The target was an SGNH hydrolase-type esterase domain-containing protein from Microvirga.

Target sequence: MTSQPNPFAPHWLIRDIVIASHRAAVGPGGLLFVGDSLVEGFYWNRIGSRPVLNAGYSGIWTEALEPRVPLLLQSAEPSLAVLLVGTNDAKKDCTEGALIGVMRHFEAIVRHFEEAAVPLVVMTPPPIETGKRLTGFYAKDAMASLSRRMVQAAKERAVAIVDLQRAFADGSGAAKAGVTTDGIHLSAEAYRRLHDMLERTIAAVTARRGDDQPSAEH

Starting nanobody, numbered sequentially along the chain: QVQLVESGGGLVQAGGSLRLSCAASGFTSPPIRMNWFRRAPGKEREFVAAIFWRSGIAFYTDSVQGRFTISRDHAKNTVSLQMNSLRPEDTAVYYCAALVKRRGKLYDYWGQGTRVTVSA

Predicted structure:
């Protein structure tokens, strides 16, 4: 049996070209967005006064993203990064046992940001909307479990969390109606809410800079 | 030898304030970031706040956002945590920690902790 080529490899090559072009315009010190199609679909090129370099790669999973992160950090020289990955790891055949390996790759990605001294905001994988065209491509329980594992890991690390499960799930753990276009990719309204959540999170973390005078008054 | 020494813990009534300090010594190079963690009785240690040493960018866990402020003093090599509007659920041992890169590897250093008790 021969292995199948990665069907996203041609798209990732195109994304590399686009990211390099946008990097020239964004310059150092901006926000680096890294992740999969949910990052790629994030339409804003700024959050507040901060320019965004969008390094989203539709179809990418944690293992494939991991080696790209150091290269993106070196190229972009960001002041802060935003990460969403793991959605494509929680495909329909994903079991709870497989999530141990997924978390190892995710933690290695987080460690790359630590090594670069780049503050990190993590968005958890989203809930899946029922009854849509792509609903059956993803494992709802594995996705929710992966999101919980990322939240728990964040309790031991200096990362901020934007929890998409908490933001968009209903009482059953499925995405609320209208959150997605196809079961996984966010609707325009959901992206507007995500933008507002990210703007608040980034403002809160950057507004609390420690260059105040902690030992001396005035 | 790297040492982190916390101070400023104590007993305070709900709604009150405390300021924790952490004196860092023995570093040959600046840390990447300094952190506060806490451990409540019977619970796992949890992240509270961090400050990236060079940039001054700070991160907070949700439950303390807006109430706690982490700060650093480069001259005194200290990190502080101003804790306002304290609640009984903030009762914990608070630990100072430093993330340091040495010869390409990451190391975590921890203080002994300082106890904060918030009475109703």
């Amino acid at each position: 049996m021969t292995s199948q080529p990665n069907p996203f490899a041609p798209h990732w090559l195109i994304r590399d070209i686009v990211i390099a072009s946008h990097r020239a315009a964004v310059g150092p010190g901006g926000l680096l967005f890294v992740g999969d199609s949910l990052v790629e679909g994030f339409y804003w090129n700024r959050i507040g006064s901060r320019p965004v370099l969008n390094a989203g790669y539709s179809g990418i999973w944690t293992e494939a993203l991991e080696p790209r992160v150091p290269l993106l950090l070196q190229s972009a020289e960001p002041s802060l990064a935003v990460l969403l990955v793991g959605t494509n790891d929680a495909k329909k055949d994903c079991t709870e046992g497989a999530l141990i390996g997924v978390m190892r790759h995710f933690e290695a990605i987080v460690r790359h940001f630590e090594e670069a001294a780049v503050p990190l905001v993590v968005m958890t994988p989203p809930p899946i909307e029922t009854g849509k065209r792509l609903t059956g491509f993803y494992a709802k329980d594995a996705m929710a479990s992966l999101s919980r594992r990322m939240v728990q890991a964040a309790k031991e690390r200096a990362v901020a969390i934007v929890d998409l499960q908490r933001a968009f799930a209903d009482g059953s753990g499925a995405a609320k109606a209208g959150v997605t276009t196809d079961g996984i990719h966010l609707s325009a309204e959901a992206y507007r809410r995500l933008h507002d959540m990210l703007e608040r999170t980034i403002a809160a973390v950057t507004a609390r800079r420690g260059d105040d005078q902690p030992s001396a008054e005035h | 030898q790297v040492q982190l020494v916390e101070s400023g813990g104590g007993l305070v009534q709900a709604g009150g304030s405390l300021r924790l300090s952490c004196a860092a010594s023995g570093f040959t190079s600046p840390p990447i970031r300094m952190n506060w963690f806490r451990r409540a009785p019977g619970k796992e240690r949890e992240f509270v706040a961090a400050i990236f040493w060079r940039s001054g960018i700070a991160f907070y866990t949700d439950s303390v956002q807006g109430r706690f402020t982490i700060s650093r003093d480069h001259a005194k090599n200290t990190v502080s945590l101003q804790m306002n509007s304290l609640r009984p659920e903030d009762t914990a041992v608070y630990y100072c920690a430093a993330l340091v890169k040495r010869r390409g590897k990451l190391y975590d250093y921890w203080g002994q902790g300082t106890r904060v008790t918030v009475s109703a």

All structures and binding effects here were computed rather than measured, and may be mistaken.

## Candidate 1: A58→T

With A58→T in CDR2, the nanobody was predicted to bind better. The alanine had rested against target R208, whereas the threonine made a main-chain hydrogen bond to target V205. Only backbone atoms formed that bond, so any help from the side chain was probably indirect, perhaps through threonine's preference for an extended conformation. This became the working design.

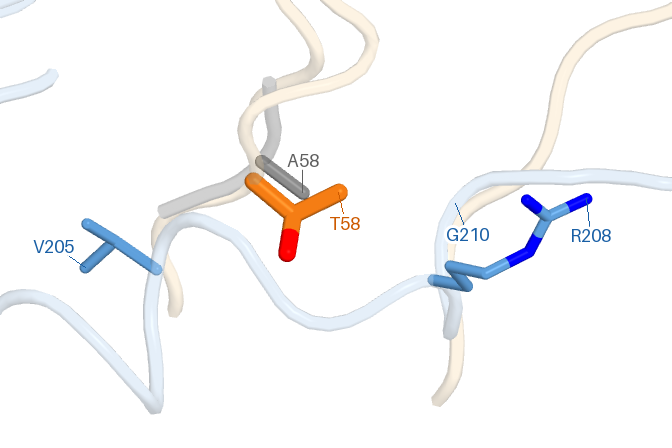
A58→T near target V205, R208 and G210, with the old side chain gray, the new one orange and target residues blue. Dashes in these pictures mark polar contacts in a single prediction; only those that persist from model to model count as bonds in the text.

## Candidate 2: L99→R

The CDR3 mutation L99→R gave a candidate predicted to bind worse. Leucine had only grazed target E114, and arginine formed a salt bridge with it, but binder L106 lost its own contact with that glutamate. In this setting, the charge pair may not have repaid the lost packing. The working design kept L99.

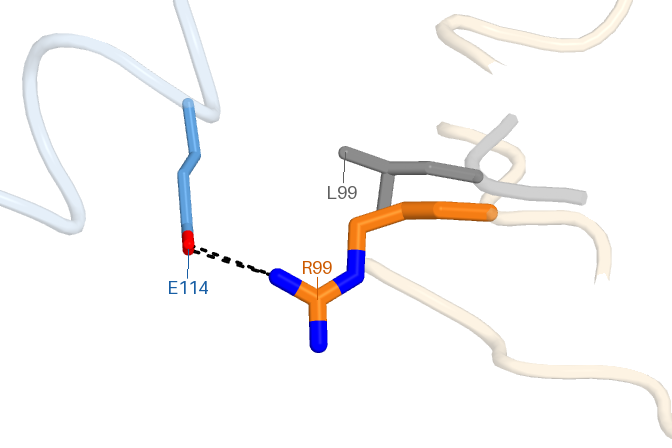
L99→R beside target E114.

## Candidate 3: R33→I + L106→I

Pairing R33→I in CDR1 with L106→I in CDR3 made predicted binding far worse. Binder R33 had formed a salt bridge with target E114 and touched A158, while binder L106 had lain against target E114 and E115. The candidate could not be placed reliably on the target, leaving no new contacts to interpret. Both mutations were dropped.

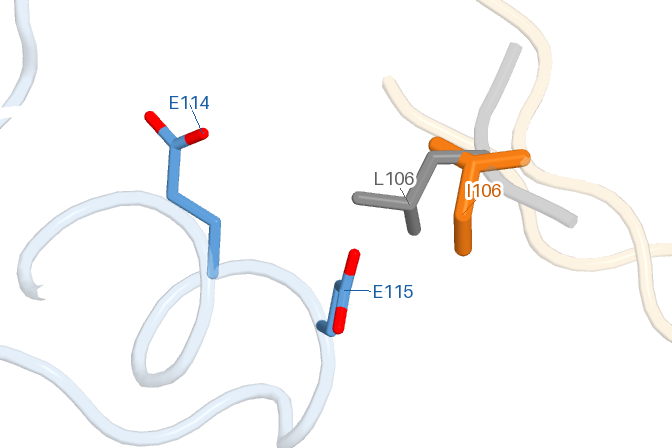
L106→I by target E114 and E115, with the candidate overlaid on the earlier pose.

## Candidate 4: F52→L + F59→W

F52→L + F59→W, both in CDR2, was predicted to bind much worse and was discarded. Binder F52 had covered target A117 and P119, and binder F59 had occupied a nonpolar target patch made of P119, L120, A158, V159, A160 and V205. No dependable binding mode emerged. Losing one ring or enlarging the other could have spoiled the fit, but the effects could not be separated.

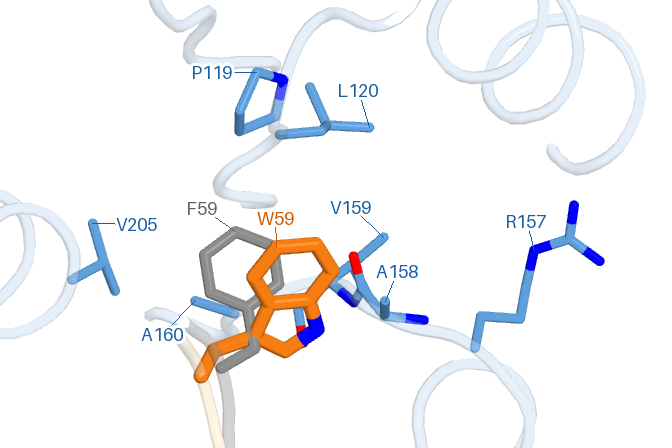
F59→W superimposed on the earlier pose, among target residues including P119, L120, A158 and V205.

## Candidate 5: I32→M + I51→L

The candidate carrying I32→M + I51→L was predicted to bind far worse. I32 in CDR1 had touched target A117, and I51 in CDR2 had touched target G210. Where their replacements sat on the target was uncertain. Both mutations kept hydrophobic character while removing a branch next to the backbone, so shape may have mattered at one or both sites. Neither was kept.

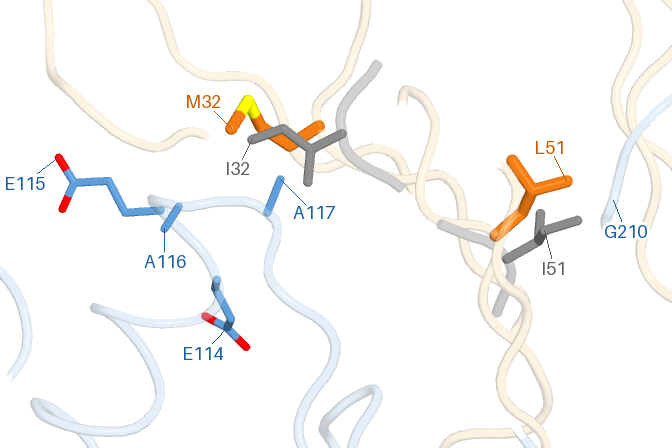
I32→M + I51→L with target E114 to A117 and G210.

## Candidate 6: I57→V

On its own, I57→V in CDR2 left the nanobody predicted to bind far worse. Isoleucine had reached target P119, V205 and T206, while the valine version found no convincing placement. Valine is just one carbon smaller, which suggested that this position needed enough reach to span those residues. I57 stayed.

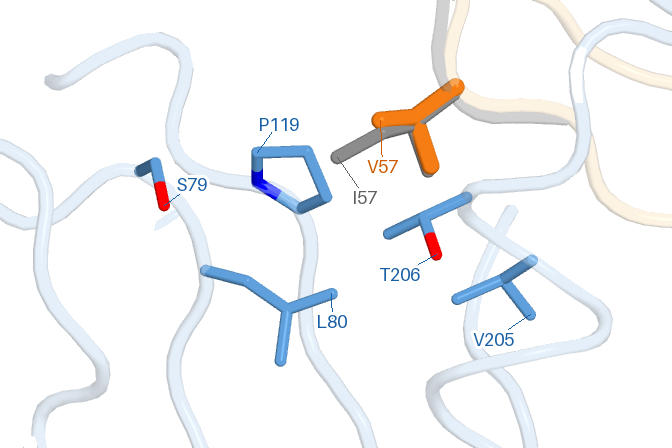
I57→V laid over the earlier pose, near target S79, L80, P119, V205 and T206.

## Candidate 7: F52→Y + L99→R

Together, F52→Y + L99→R produced a nanobody predicted to bind better. In CDR2, tyrosine retained the phenylalanine's contacts with target A117 and P119 and added V118. In CDR3, R99 again turned a glancing contact with target E114 into a salt bridge. Elsewhere, target D211 gained a salt bridge from binder R19 and a hydrogen bond from binder S71, and binder I57 reached target L80. Binder F47 lost its backbone hydrogen bond to target K155.

Since L99→R alone had been unfavorable, the tyrosine evidently made the difference, though it was never tested without the arginine. Both entered the working design.

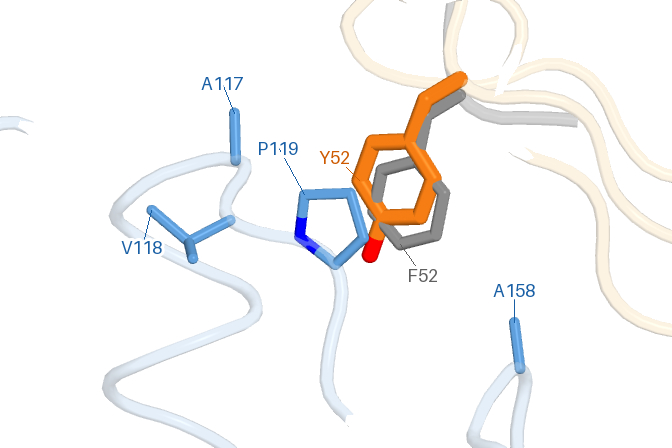
F52→Y with target A117, V118, P119 and A158.

## Candidate 8: Y52→I + S55→R

Predicted binding was far worse after Y52→I + S55→R in CDR2. Binder residue 52 left target A117, V118 and P119 for A158. Binder S55 had only brushed target P119, and its replacement hydrogen-bonded to the backbone of target V205. The whole nanobody shifted, gaining contacts with target K155, E156 and R157 but losing those of binder R19 with target D211 and binder I32 with target A117. The ring at 52 may have helped hold the earlier orientation. The working design was unchanged.

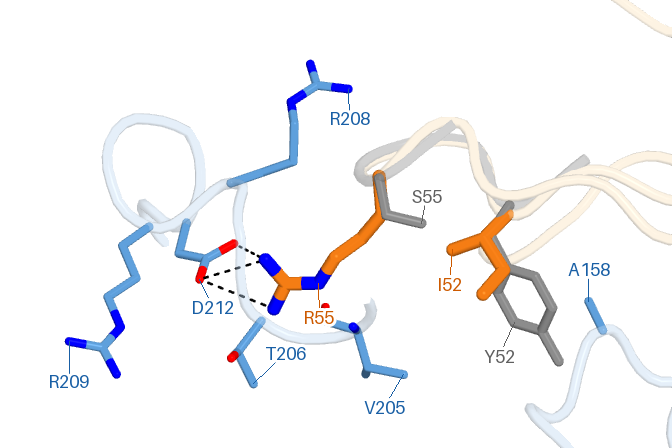
Y52→I + S55→R near target A158, V205 and T206, with the old binder overlaid on the new pose.

## Candidate 9: Y52→E + I57→F

The CDR2 pair Y52→E + I57→F was predicted to bind much worse. Binder residue 52 again traded target A117, V118 and P119 for A158 as the nanobody moved. Binder I57 had met target L80, P119, V205 and T206, whereas F57 lay against target A160 and A204. A charged glutamate plausibly suited the tyrosine's nonpolar site poorly, although this pair could not assign the loss to either mutation. The candidate was set aside.

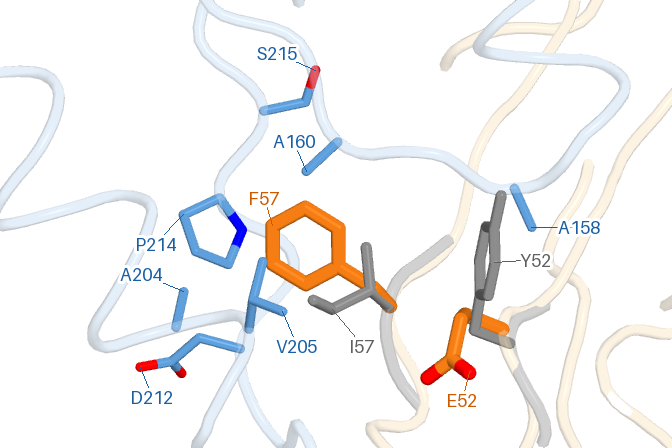
Y52→E + I57→F near target A158, A160 and A204, with the old binder superimposed on the new pose.

## Candidate 10: S55→N

With S55→N in CDR2, the candidate was predicted to bind about as well as the working design. Serine's faint contact with target P119 gave way to a hydrogen bond from asparagine to the backbone of target S79. Meanwhile, binder S71 lost its hydrogen bond to target D211, and binder D73 parted from target Q213. The gain and losses may have cancelled out, and S55 was retained.

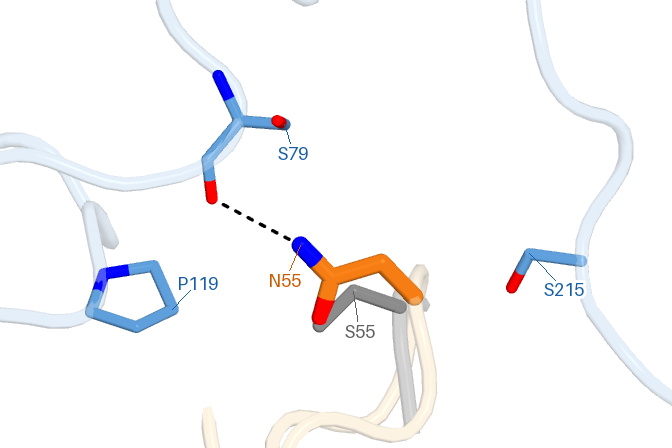
S55→N with target S79, P119 and S215.

## Candidate 11: R33→K + K101→R

R33→K + K101→R swapped basic residues in CDR1 and CDR3, and the result was predicted to bind far worse. Binder K33 touched target A158, as R33 had. Binder R101 kept the lysine's hydrogen bond to the backbone of target E115 and also leaned on that residue. Farther away, binder R19, S71 and D73 lost their contacts with target D211 and Q213, while binder I51 and R72 gained others around target G210 and D212. These changes did not clearly explain so large a drop. Neither mutation was carried forward.

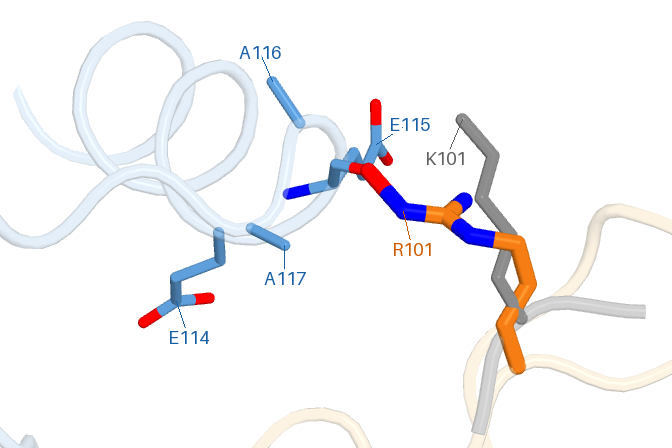
K101→R alongside target E114, E115, A116 and A117.

## Candidate 12: G56→E + F59→Y

A nanobody with G56→E + F59→Y in CDR2 was predicted to bind much worse. Glycine had made no consistent contact, and glutamate formed a salt bridge with target R208. Tyrosine kept most of the phenylalanine's patch but met target L120 through a hydrogen bond to its backbone instead of packing. The nanobody shifted and lost contacts with target D211 and Q213. Burying a hydroxyl or giving up glycine's flexibility may have cost more than the new polar bonds returned. The pair was rejected.

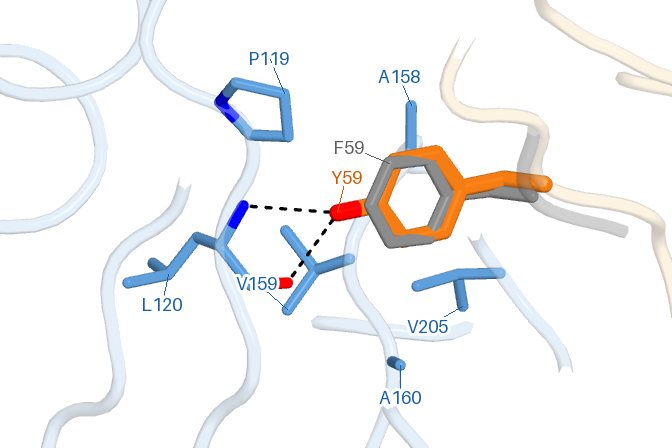
F59→Y among target P119, L120, A158, V159, A160 and V205.

## Candidate 13: T58→Y + F59→M

Far worse binding was predicted for T58→Y + F59→M in CDR2. Binder Y58 preserved the main-chain bond to target V205 and added contact with R208. Methionine still reached target P119, L120, V159 and V205 but missed A158 and A160, perhaps because a narrow, flexible chain covered less than a ring. The nanobody also moved, bringing binder E44 near the like-charged target E156 and breaking the salt bridge from binder R19 to target D211. The working design kept T58 and F59.

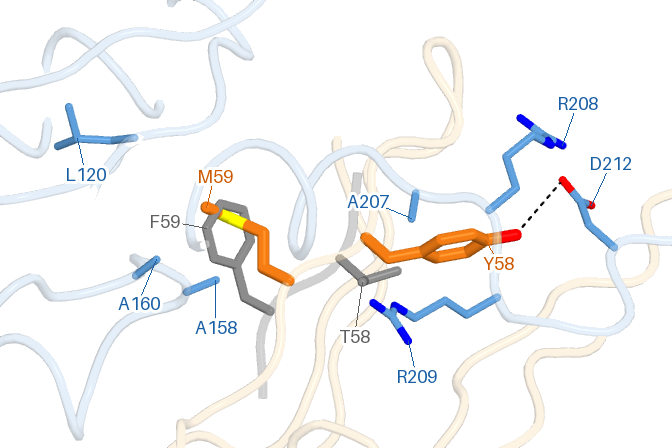
T58→Y + F59→M with target residues including L120, A158, A160 and R208.

## Candidate 14: R33→T + I57→F

With R33→T in CDR1 and I57→F in CDR2, the nanobody was predicted to bind better. Binder R33, by then without its salt bridge to target E114, had touched only target A158, and threonine made no lasting contact. Binder F57 kept the isoleucine's contacts with target L80, P119, V205 and T206 and added S79. Binder F59, S71 and D73 lost contacts with target L120, D211 and Q213, respectively.

The larger ring may have filled its site better when Y52 was present, as it had not been in candidate 9, but R33→T could also have contributed. Both mutations joined the working design.

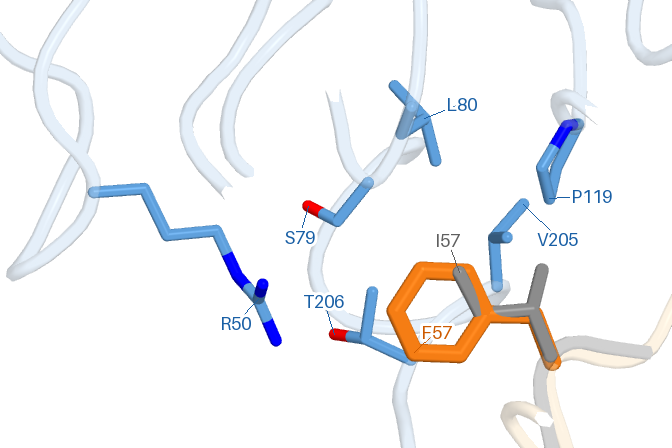
I57→F with target R50, S79, L80, P119, V205 and T206.

## Candidate 15: F57→I + R99→H

F57→I + R99→H, in CDR2 and CDR3, was predicted to bind far worse. Binder F57 had spanned target S79, L80, P119, V205 and T206, and binder R99 had paired with target E114. The new complex was too uncertain to read contacts from. Histidine, shorter and mostly neutral, would be a poor substitute in that salt bridge, though the smaller residue at 57 may have shared the blame. Neither mutation was adopted.

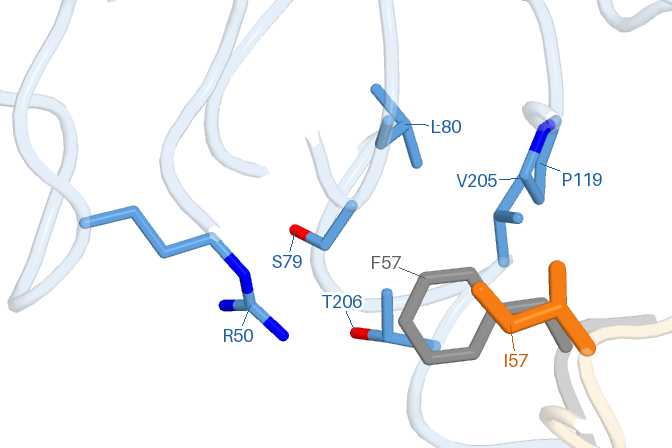
F57→I near target R50, S79, L80, P119, V205 and T206.

## The final design and the target's preferences

Candidate 14 was the best overall. It carried R33→T + F52→Y + I57→F + A58→T + L99→R, had a confidently modelled interface, and was predicted to bind far better than the starting nanobody.

Final sequence: QVQLVESGGGLVQAGGSLRLSCAASGFTSPPITMNWFRRAPGKEREFVAAIYWRSGFTFYTDSVQGRFTISRDHAKNTVSLQMNSLRPEDTAVYYCAARVKRRGKLYDYWGQGTRVTVSA

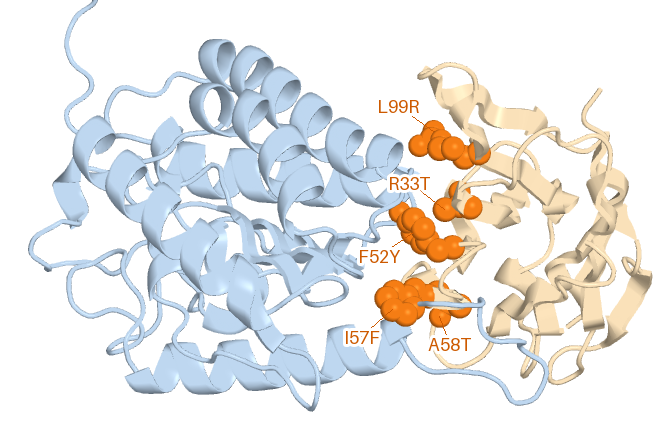
The whole final complex, with the target pale blue, the binder pale orange and side chains that differ from the start as orange spheres.

The predictions favored an aromatic CDR2 face around target P119. Binder Y52 covered target A117 to P119, binder F57 stretched from target S79 and L80 to V205 and T206, and binder F59 lay over target A158 to A160. Between the last two rings, threonine was favored at 58, with its backbone bonded to target V205. Nonpolar support came from binder I32 on target A117, and from binder F47 and A50 on target A158.

At target E114 and E115, the favored CDR3 offered R99 for a salt bridge, K101 for a hydrogen bond to the backbone and L106 for packing. The arginine was part of a gain only alongside Y52. Binder position 55 accepted serine or asparagine, and position 33 needed no target contact in the final design.

The predictions argued most directly against shortening binder residue 57 to valine. With less certainty, because the mutations came in pairs, they disfavored removing the ring at 52, replacing F59 with tryptophan, tyrosine or methionine, and even conservative swaps at binder I32, I51, K101 and L106. Overall, they favored keeping the aromatic face in place over adding salt bridges or hydrogen bonds that came with a shift of the nanobody.